A tyrosine on a helical face of a clostridial spore coat protein marks this site, with glutamates and lysines close around it. The binder is an antibody Fv. Every structure and every effect on binding here is a computational call, drawn from a predicted model of the interface rather than from measurement.

Target sequence: MANQKQQIAVKNLLSLNDILGAEKLCYEKLEAYIEQAKDKELIALLTDLKQSAQAHYGAVYNYLKSHQQ

Starting design: VH: QVQLVESGGGVVQPGRSLRLSCAASGFTFSDYSMHWVRQAPGKGLEWVAVMRYDGLFEDYVDSVKGRFTISRDNSKNTLYLQMNRLRAEDTAVYYCARRKRITAEDEEPSKSYGLDVWGQGTTVTVSS VL: DIQMTQSPSSLSASVGDRVTITCRASQGIIFQLGWYQQKPGKAPKRLIYADDNLESGVPSRFSGSGSGTEFTLTISSVQPEDFVTYYCLQSNSYPYTFGGGTKVEIK

The predicted pose of the binder on its target:
Amino acid sequence: MANQKQQIAVKNLLSLNDILGAEKLCYEKLEAYIEQAKDKELIALLTDLKQSAQAHYGAVYNYLKSHQQ
Amino acid sequence: QVQLVESGGGVVQPGRSLRLSCAASGFTFSDYSMHWVRQAPGKGLEWVAVMRYDGLFEDYVDSVKGRFTISRDNSKNTLYLQMNRLRAEDTAVYYCARRKRITAEDEEPSKSYGLDVWGQGTTVTVSS
Amino acid sequence: DIQMTQSPSSLSASVGDRVTITCRASQGIIFQLGWYQQKPGKAPKRLIYADDNLESGVPSRFSGSGSGTEFTLTISSVQPEDFVTYYCLQSNSYPYTFGGGTKVEIK
């Protein structure tokens, strides 16, 4: 048994894994839209949204790692 | 077979110019953003410049801004680096490398992250 | 600009050892960290892309892990051909930046 990880309910684990998938997909779409965009203000907005998706993914990922058996 | 071949390196005096070429084959060149990366003798890798797949965006590392110009000719499948006012610290092996553009329809866009294929490099020596 | 701090700068190992190399980014770059191998006199070769994905044809003894700002490359059992130099690269934003490199040397 790993003493370094707290237990997490199976239902919450599945929900957080779904959120990880959604955040990764959001990030991937934003990368594609940025590469096609020509308007500088739109690019700046999409870049901010991309960075938010990276942060959300990282936060959920770290939570799951600290609670995984 | 995907291939990138650099040419145009040589030995030049400080203050002179050189133009590097990178010939691409085995892939659709206009689907890729192209990059120059250099490595000074005995040193690590330093990113130098990017030219976007469509030719409408470029950027440079600060140390070469105003001196180097990256360009591409999609009809010739060739990337260029015009290097002006060369300095001793520009002495390096220069690599070209590619990054595939990402589209909203890509099923595995993560494969496009980073620089997947590199040329073997061309050597630039700037010495008095 | 995003600073990449790679450690150690060099290490010594025997064939079969587990080797771990670390890169730290000055800001979050999740998804955009790659690992590259460079043999003397050769161009770099990508080993790992998007933090932890193994490039096709790269031996399974190589693995990447990490999140946000801290990333590791692990060689589970180092082989004679692995005693070369390794670099991480962030491709999140321009300028792209490499770690300083890690030379893996035979004991």
């Amino acid at each position: 048994m790993a003493n370094q990880k707290q237990q997490i309910a199976v239902k919450n684990l599945l929900s957080l894994n779904d959120i990880l998938g959604a955040e990764k997909l959001c990030y991937e779409k934003l990368e594609a839209y940025i590469e096609q965009a020509k308007d500088k203000e739109l690019i700046a907005l999409l870049t901010d949204l991309k960075q938010s998706a990276q942060a959300h993914y990282g936060a959920v990922y770290n939570y799951l790692k600290s609670h995984q058996q | 077979q995907v291939q990138l071949v650099e040419s145009g390196g040589g030995v030049v005096q400080p203050g002179r110019s050189l133009r590097l070429s990178c010939a691409a084959s085995g892939f659709t060149f206009s689907d890729y953003s192209m990059h120059w990366v250099r490595q000074a003798p005995g040193k690590g890798l330093e990113w130098v410049a990017v030219m976007r797949y469509d030719g409408l965006f470029e950027d440079y590392v600060d140390s070469v801004k105003g001196r180097f110009t990256i360009s591409r000719d999609n009809s010739k499948n060739t990337l260029y680096l015009q290097m002006n006012r060369l300095r001793a610290e520009d002495t390096a092996v220069y690599y070209c490398a590619r990054r595939k553009r990402i589209t909203a329809e890509d099923e595995e866009p993560s494969k496009s992250y980073g620089l997947d294929v590199w040329g073997q490099g061309t050597t630039v020596t700037v010495s008095s | 600009d995003i600073q990449m701090t790679q450690s150690p700068s060099s290490l010594s190992a025997s064939v079969g050892d587990r080797v771990t190399i670390t890169c730290r980014a000055s800001q979050g770059i999740i998804f955009q960290l790659g690992w590259y191998q460079q043999k003397p006199g050769k161009a770099p070769k990508r080993l790992i892309y998007a933090d932890d994905n193994l490039e096709s044809g790269v031996p399974s003894r190589f693995s990447g892990s990490g999140s946000g700002t801290e990333f590791t490359l692990t060689i589970s059992s180092v082989q004679p051909e692995d005693f070369v130099t390794y670099y991480c690269l962030q491709s999140n934003s321009y300028p792209y930046t490499f770690g300083g490199g890690t030379k893996v040397e035979i004991k």

Binder residues carry H: or L: for the heavy or light chain, and target residues have no prefix. Numbering is sequential along each chain. The tyrosine is Y27, and the starting design contacts it through both CDR-H3 and CDR-L1.

## Candidate 1

The edits are H:I102T and H:A104F in CDR-H3, and L:I30V in CDR-L1. H:I102 rests against A32 and E35, and its backbone hydrogen-bonds to E35. H:A104 has a backbone hydrogen bond to K29, and L:I30 has one to Q54 while lying against Q54 and Y57.

Set against the starting design, the variant's predicted affinity comes out about even, so the start remains the current lead. H:T102 keeps its backbone bond and sits against E31 and A32, and L:V30 preserves the isoleucine's contacts. H:F104 exchanges its hydrogen bond for packing against K29 and Y33. Gains and losses may cancel.

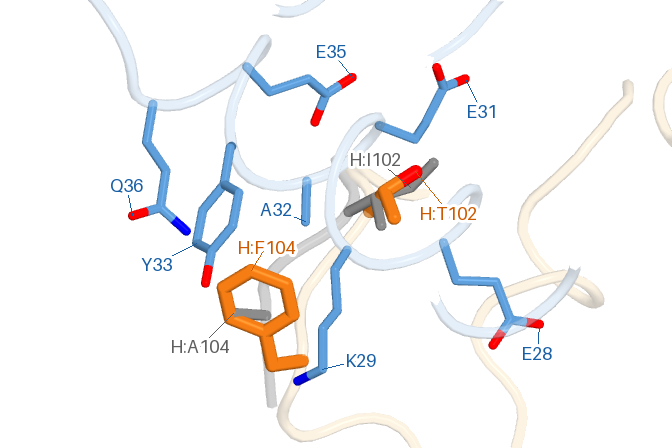
H:I102T and H:A104F near K29, A32, Y33 and E35, with old side chains gray, new ones orange and target residues blue. Throughout, dashed lines are the polar contacts of just the one model drawn; the description keeps to bonds found in a majority of the models.

## Candidate 2

The edits are H:L56H in CDR-H2, L:I30V again, and L:N92S in CDR-L3. H:L56 leans on K38, in a target loop, and L:I30 on Q54 and Y57. L:N92 hydrogen-bonds to Q54 and, through its backbone, to K50.

With these in place, modelled binding rises, and all three carry forward into a new lead. H:H56 still meets K38, and L:S92 keeps the asparagine's bonds with a smaller side chain. L:V30 retains its backbone bond and Y57 contact but no longer packs against Q54. Elsewhere, H:R52 gains a hydrogen bond to the I34 backbone. The heavy chain may be seated better, though no single edit can take the credit.

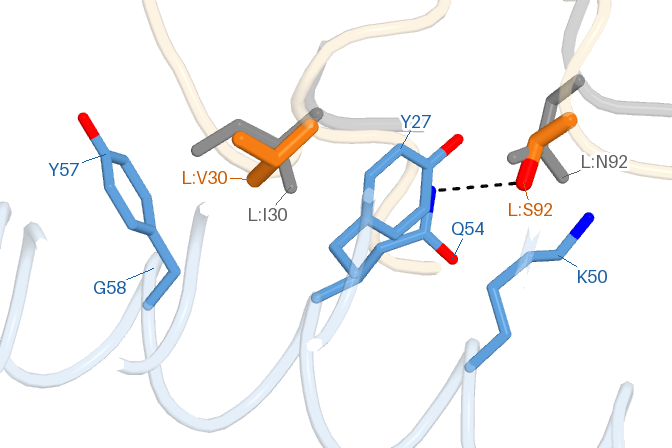
L:I30V and L:N92S with K50, Q54 and Y57.

## Candidate 3

The edits are H:Y53D in CDR-H2 and H:I102V. H:Y53 lies against E35 and hydrogen-bonds to its backbone, while H:I102 holds A32 and E35.

The pair is classed as affinity-reducing in the prediction. H:D53 makes no lasting contact, and H:R52 loses its bond to I34, although H:R99 gains a salt bridge with E31. H:V102 keeps the backbone bond and touches E31 and A32. The aspartate is the likelier culprit, since it replaces a contacting ring with a negative charge near a glutamate.

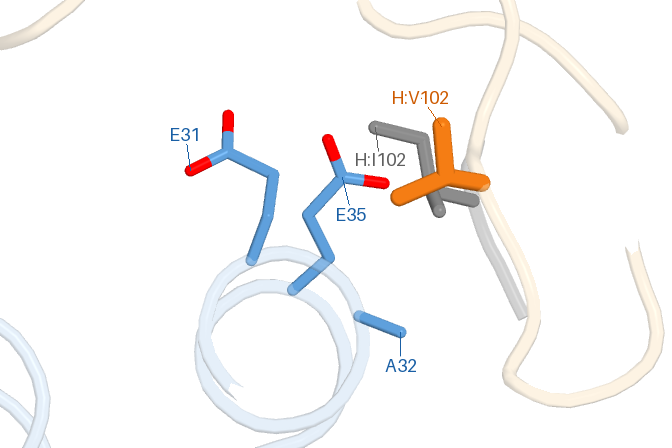
H:I102V with E31, A32 and E35.

## Candidate 4

The edits are H:A104W and L:S92Q. H:A104 bonds to K29 through its backbone, and L:S92 bonds to K50 and Q54.

In a word, the forecast is worse, and by a wide margin. H:W104 lies against Q36 without the K29 bond, and L:Q92 keeps Q54 but loses K50. H:R52 lets go of the backbone of I34, E35 and A37, while L:F31 picks up Q54 and L:G66 picks up Y61. Such scattered changes suggest that the added bulk shifts the whole Fv.

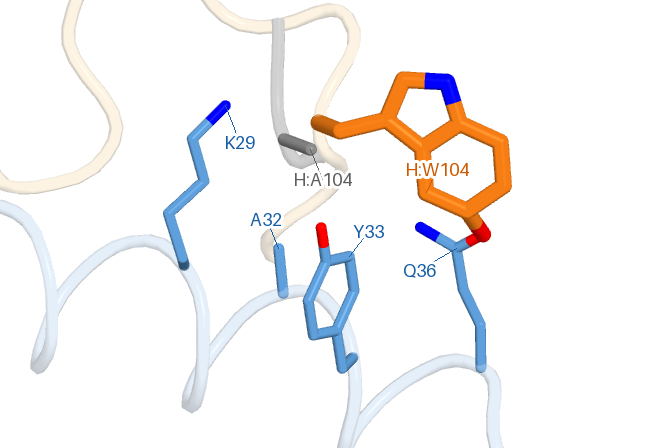
H:A104W with K29, A32, Y33 and Q36.

## Candidate 5

The edit is H:Y113M, in CDR-H3, where the tyrosine sits against Y27.

This binder is predicted to underperform the current lead. Methionine only grazes Y27, and H:R52 loses its I34 bond. L:Q32 gains packing against Y27, evidently too little to compensate. A flexible chain is probably a poor substitute for a broad ring beside an aromatic partner.

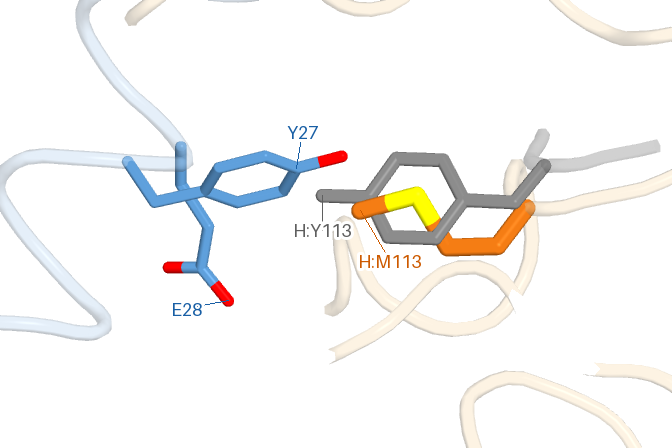
H:Y113M with Y27 and E28.

## Candidate 6

The edit is L:S93L, in CDR-L3, where the serine hardly reaches Q51.

Against the current lead, the variant's computed affinity comes out ahead, and the edit is kept. Leucine settles against Q51. Glutamine has a polar tip but a nonpolar stem, so the larger side chain plausibly buries surface that serine left open.

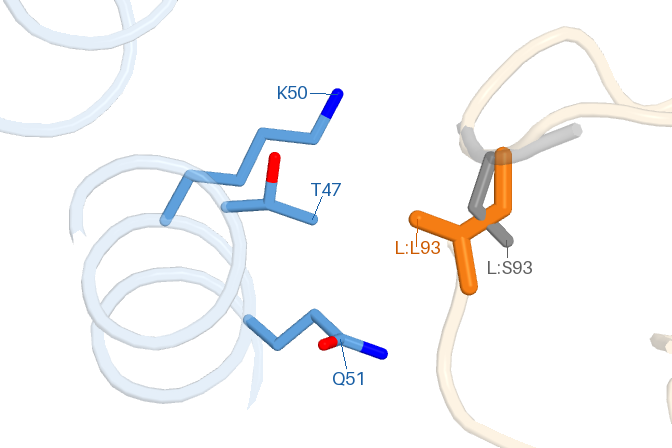
L:S93L with T47, K50 and Q51.

## Candidate 7

The edit is H:I102M, replacing the isoleucine that covers A32 and E35 and bonds to E35 through its backbone.

Binding drops, according to the model. Methionine touches E31 and E35 but loses both A32 and the backbone bond. Isoleucine, threonine and valine all keep those contacts, and all branch at the beta carbon. That compact shape may hold the loop in position for the bond.

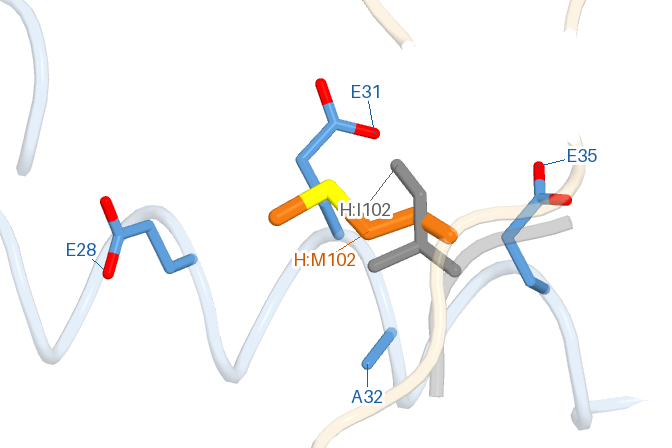
H:I102M with E31, A32 and E35.

## Candidate 8

The edit is L:F31V, in CDR-L1. The phenylalanine spans K24, Y27 and Y57.

The prediction classes this edit as affinity-reducing. Valine reaches only K24. L:V30 picks up Y27 and L:G28 bonds to Q54, but H:P109 loses E28 and H:Y113 loses Y27. The ring seems both to bridge the target's tyrosines and to support the neighbouring CDR-H3 contacts.

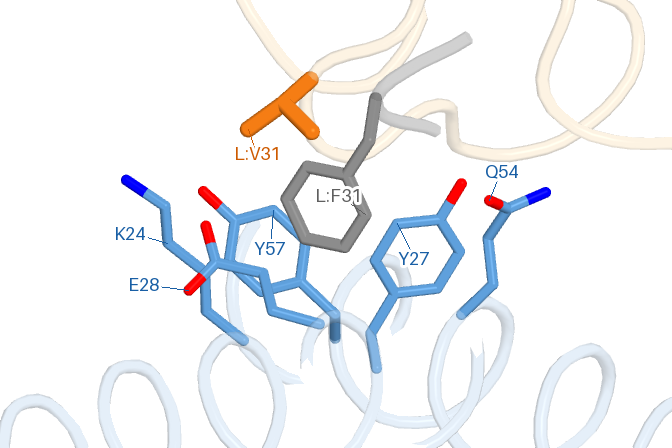
L:F31V with K24, Y27 and Y57.

## Candidate 9

The edit is H:H56N, at the histidine lying against K38.

The one-word prediction is worse. Asparagine only brushes the lysine. Leucine and histidine both pack there, so the position probably needs enough surface to cover the lysine's hydrocarbon chain.

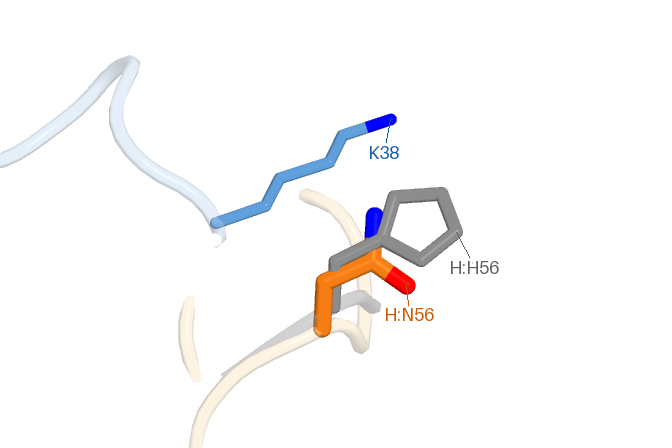
H:H56N with K38.

## Candidate 10

The edits are H:Y53L, H:R99V in CDR-H3, and L:S92I. H:Y53 bonds to and rests on E35, H:R99 is marginally in touch with E31 and E35, and L:S92 bonds to K50 and Q54.

This binder is expected to fall far short of the current lead. H:L53 scarcely meets E35, and H:V99 has no persistent contact. L:I92 keeps the K50 bond and presses against Y27, Q51 and Q54, but cannot hydrogen-bond through its side chain. L:F31 also gains Q54. The extra packing apparently cannot repay the lost polar groups, though the blame cannot be divided.

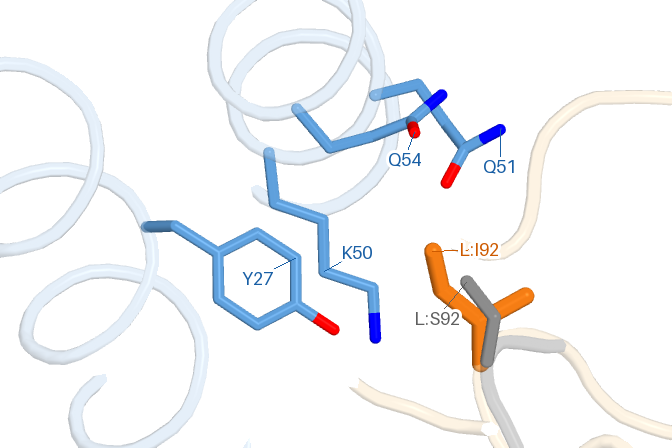
L:S92I with Y27, K50, Q51 and Q54.

## Candidate 11

The edit is L:I29V, at a CDR-L1 residue that only skims Q54.

Predicted affinity comes out about level with the current lead, which stays. Valine is just as peripheral, so the missing methyl group probably matters little to the interface.

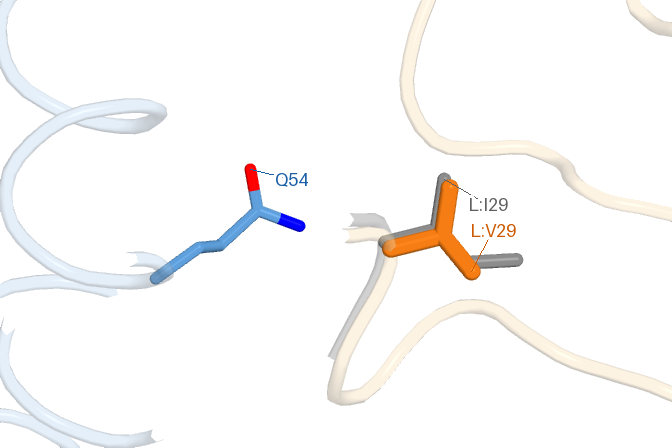
L:I29V with Q54.

## Candidate 12

The edits are H:G55N in CDR-H2 and H:I102M. The glycine has no regular target contact, and the isoleucine holds A32 and E35.

Modelled binding falls. H:N55 also stays clear of the target. H:M102 now touches E31 and A32, but again lacks the backbone bond to E35. That recurring loss could account for the result, leaving the asparagine's effect unknown.

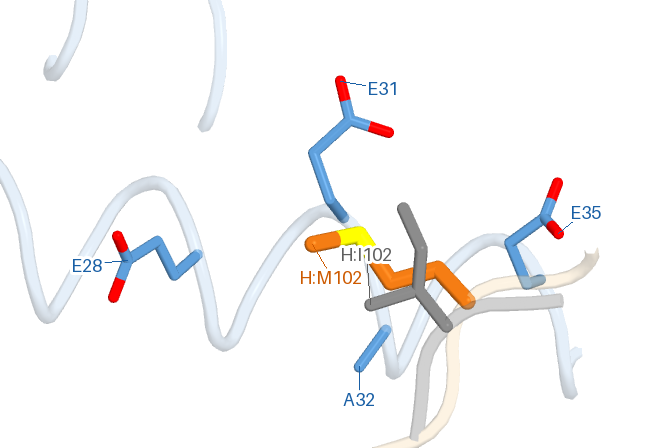
H:I102M with E28, E31, A32 and E35.

## Candidate 13

The edits are H:I102P and, in CDR-L1, L:Q32L. H:I102 supplies its packing and backbone bond to E35, while L:Q32 hydrogen-bonds to Y27 and E31.

The computed classification is strongly affinity-reducing. Proline, which has no backbone NH, touches E35 without bonding to it, and leucine merely rests against Y27. H:R99 gains a salt bridge with E31, but losing hydrogen bonds on both chains likely outweighs it.

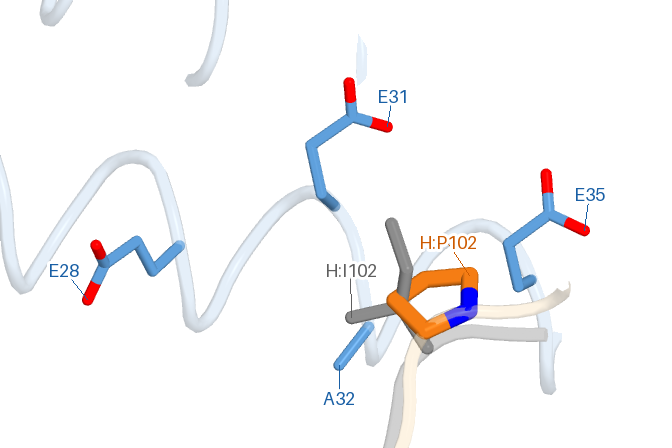
H:I102P with E31, A32 and E35.

## Candidate 14

The edits are H:R99A and L:F31S. The arginine sits at the fringe of E31 and E35, and the phenylalanine covers K24, Y27 and Y57.

Summed up in a word, predicted binding is worse. H:A99 makes no consistent contact, and L:S31 just grazes K24. L:V30 gains K24 and Y27 but gives up its Q54 bond, while L:G28 forms one. As with L:F31V, H:P109 and H:Y113 lose their partners, which points to the missing ring.

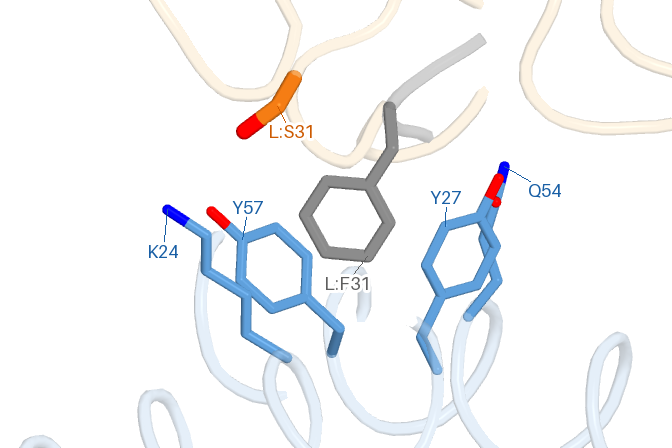
L:F31S with K24, Y27 and Y57.

## Candidate 15

The edits are H:F57I in CDR-H2 and L:Q32R. H:F57 lies against I43, and L:Q32 hydrogen-bonds to Y27 and E31.

This binder is predicted to outbind the current lead, and both edits are kept. H:I57 still meets I43. L:R32 retains the Y27 bond and forms a salt bridge with E31, although it comes close to the like-charged K50. H:Y53 also stops packing against E35. The salt bridge is an appealing explanation, but neither edit is tested alone.

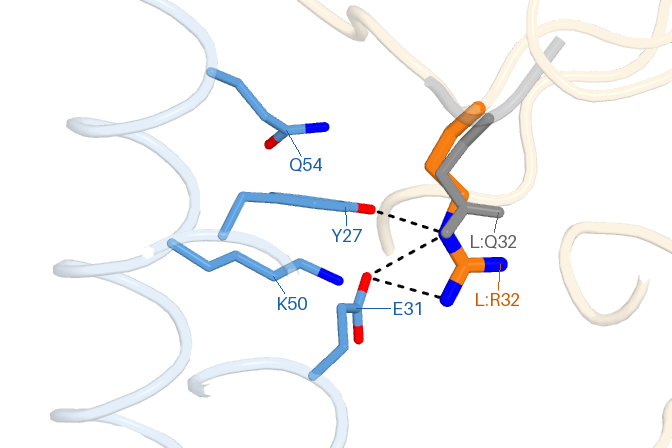
L:Q32R with Y27, E31 and K50.

## The final design

Candidate 15 is the best overall, carrying H:L56H, H:F57I, L:I30V, L:Q32R, L:N92S and L:S93L. Its interface is modelled with confidence, and its predicted binding is far better than the start's.

Final sequence: VH: QVQLVESGGGVVQPGRSLRLSCAASGFTFSDYSMHWVRQAPGKGLEWVAVMRYDGHIEDYVDSVKGRFTISRDNSKNTLYLQMNRLRAEDTAVYYCARRKRITAEDEEPSKSYGLDVWGQGTTVTVSS VL: DIQMTQSPSSLSASVGDRVTITCRASQGIVFRLGWYQQKPGKAPKRLIYADDNLESGVPSRFSGSGSGTEFTLTISSVQPEDFVTYYCLQSSLYPYTFGGGTKVEIK

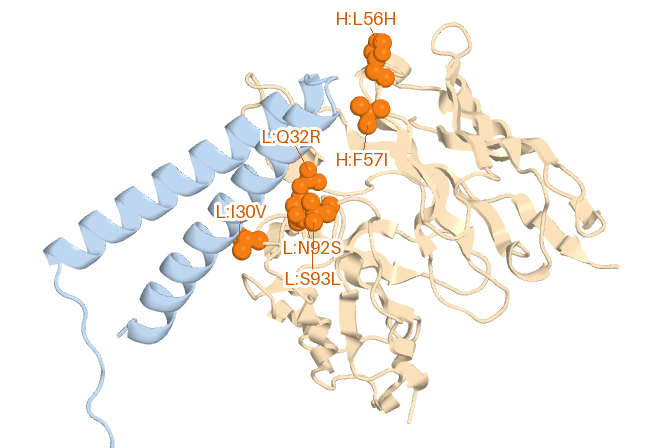
The whole final complex, with the target pale blue, the binder pale orange and side chains that differ from the start as orange spheres.

## What the target wants

The predictions favor aromatic rings around Y27: L:F31, which also reaches K24 and Y57, and H:Y113. The acidic E31 and E35 suit polar or positive partners, with L:R32 and H:R99 forming salt bridges in the final model. H:R52 and H:Y53 hydrogen-bond to the target backbone at the helix end, and a beta-branched residue at H:102 preserves the bond to E35.

At the edges, the models favor enough side chain to cover K38 from H:56 and Q51 from L:93, hydrophobic residues at H:57 and L:30 against I43 and Y57, and a small polar residue at L:92 for K50 and Q54.

They disfavor replacing the rings at L:31 and H:113, methionine at H:102 and asparagine at H:56. On weaker evidence from combined edits, they also argue against replacing H:Y53, or placing proline at H:102, tryptophan at H:104, leucine at L:32, or glutamine or isoleucine at L:92.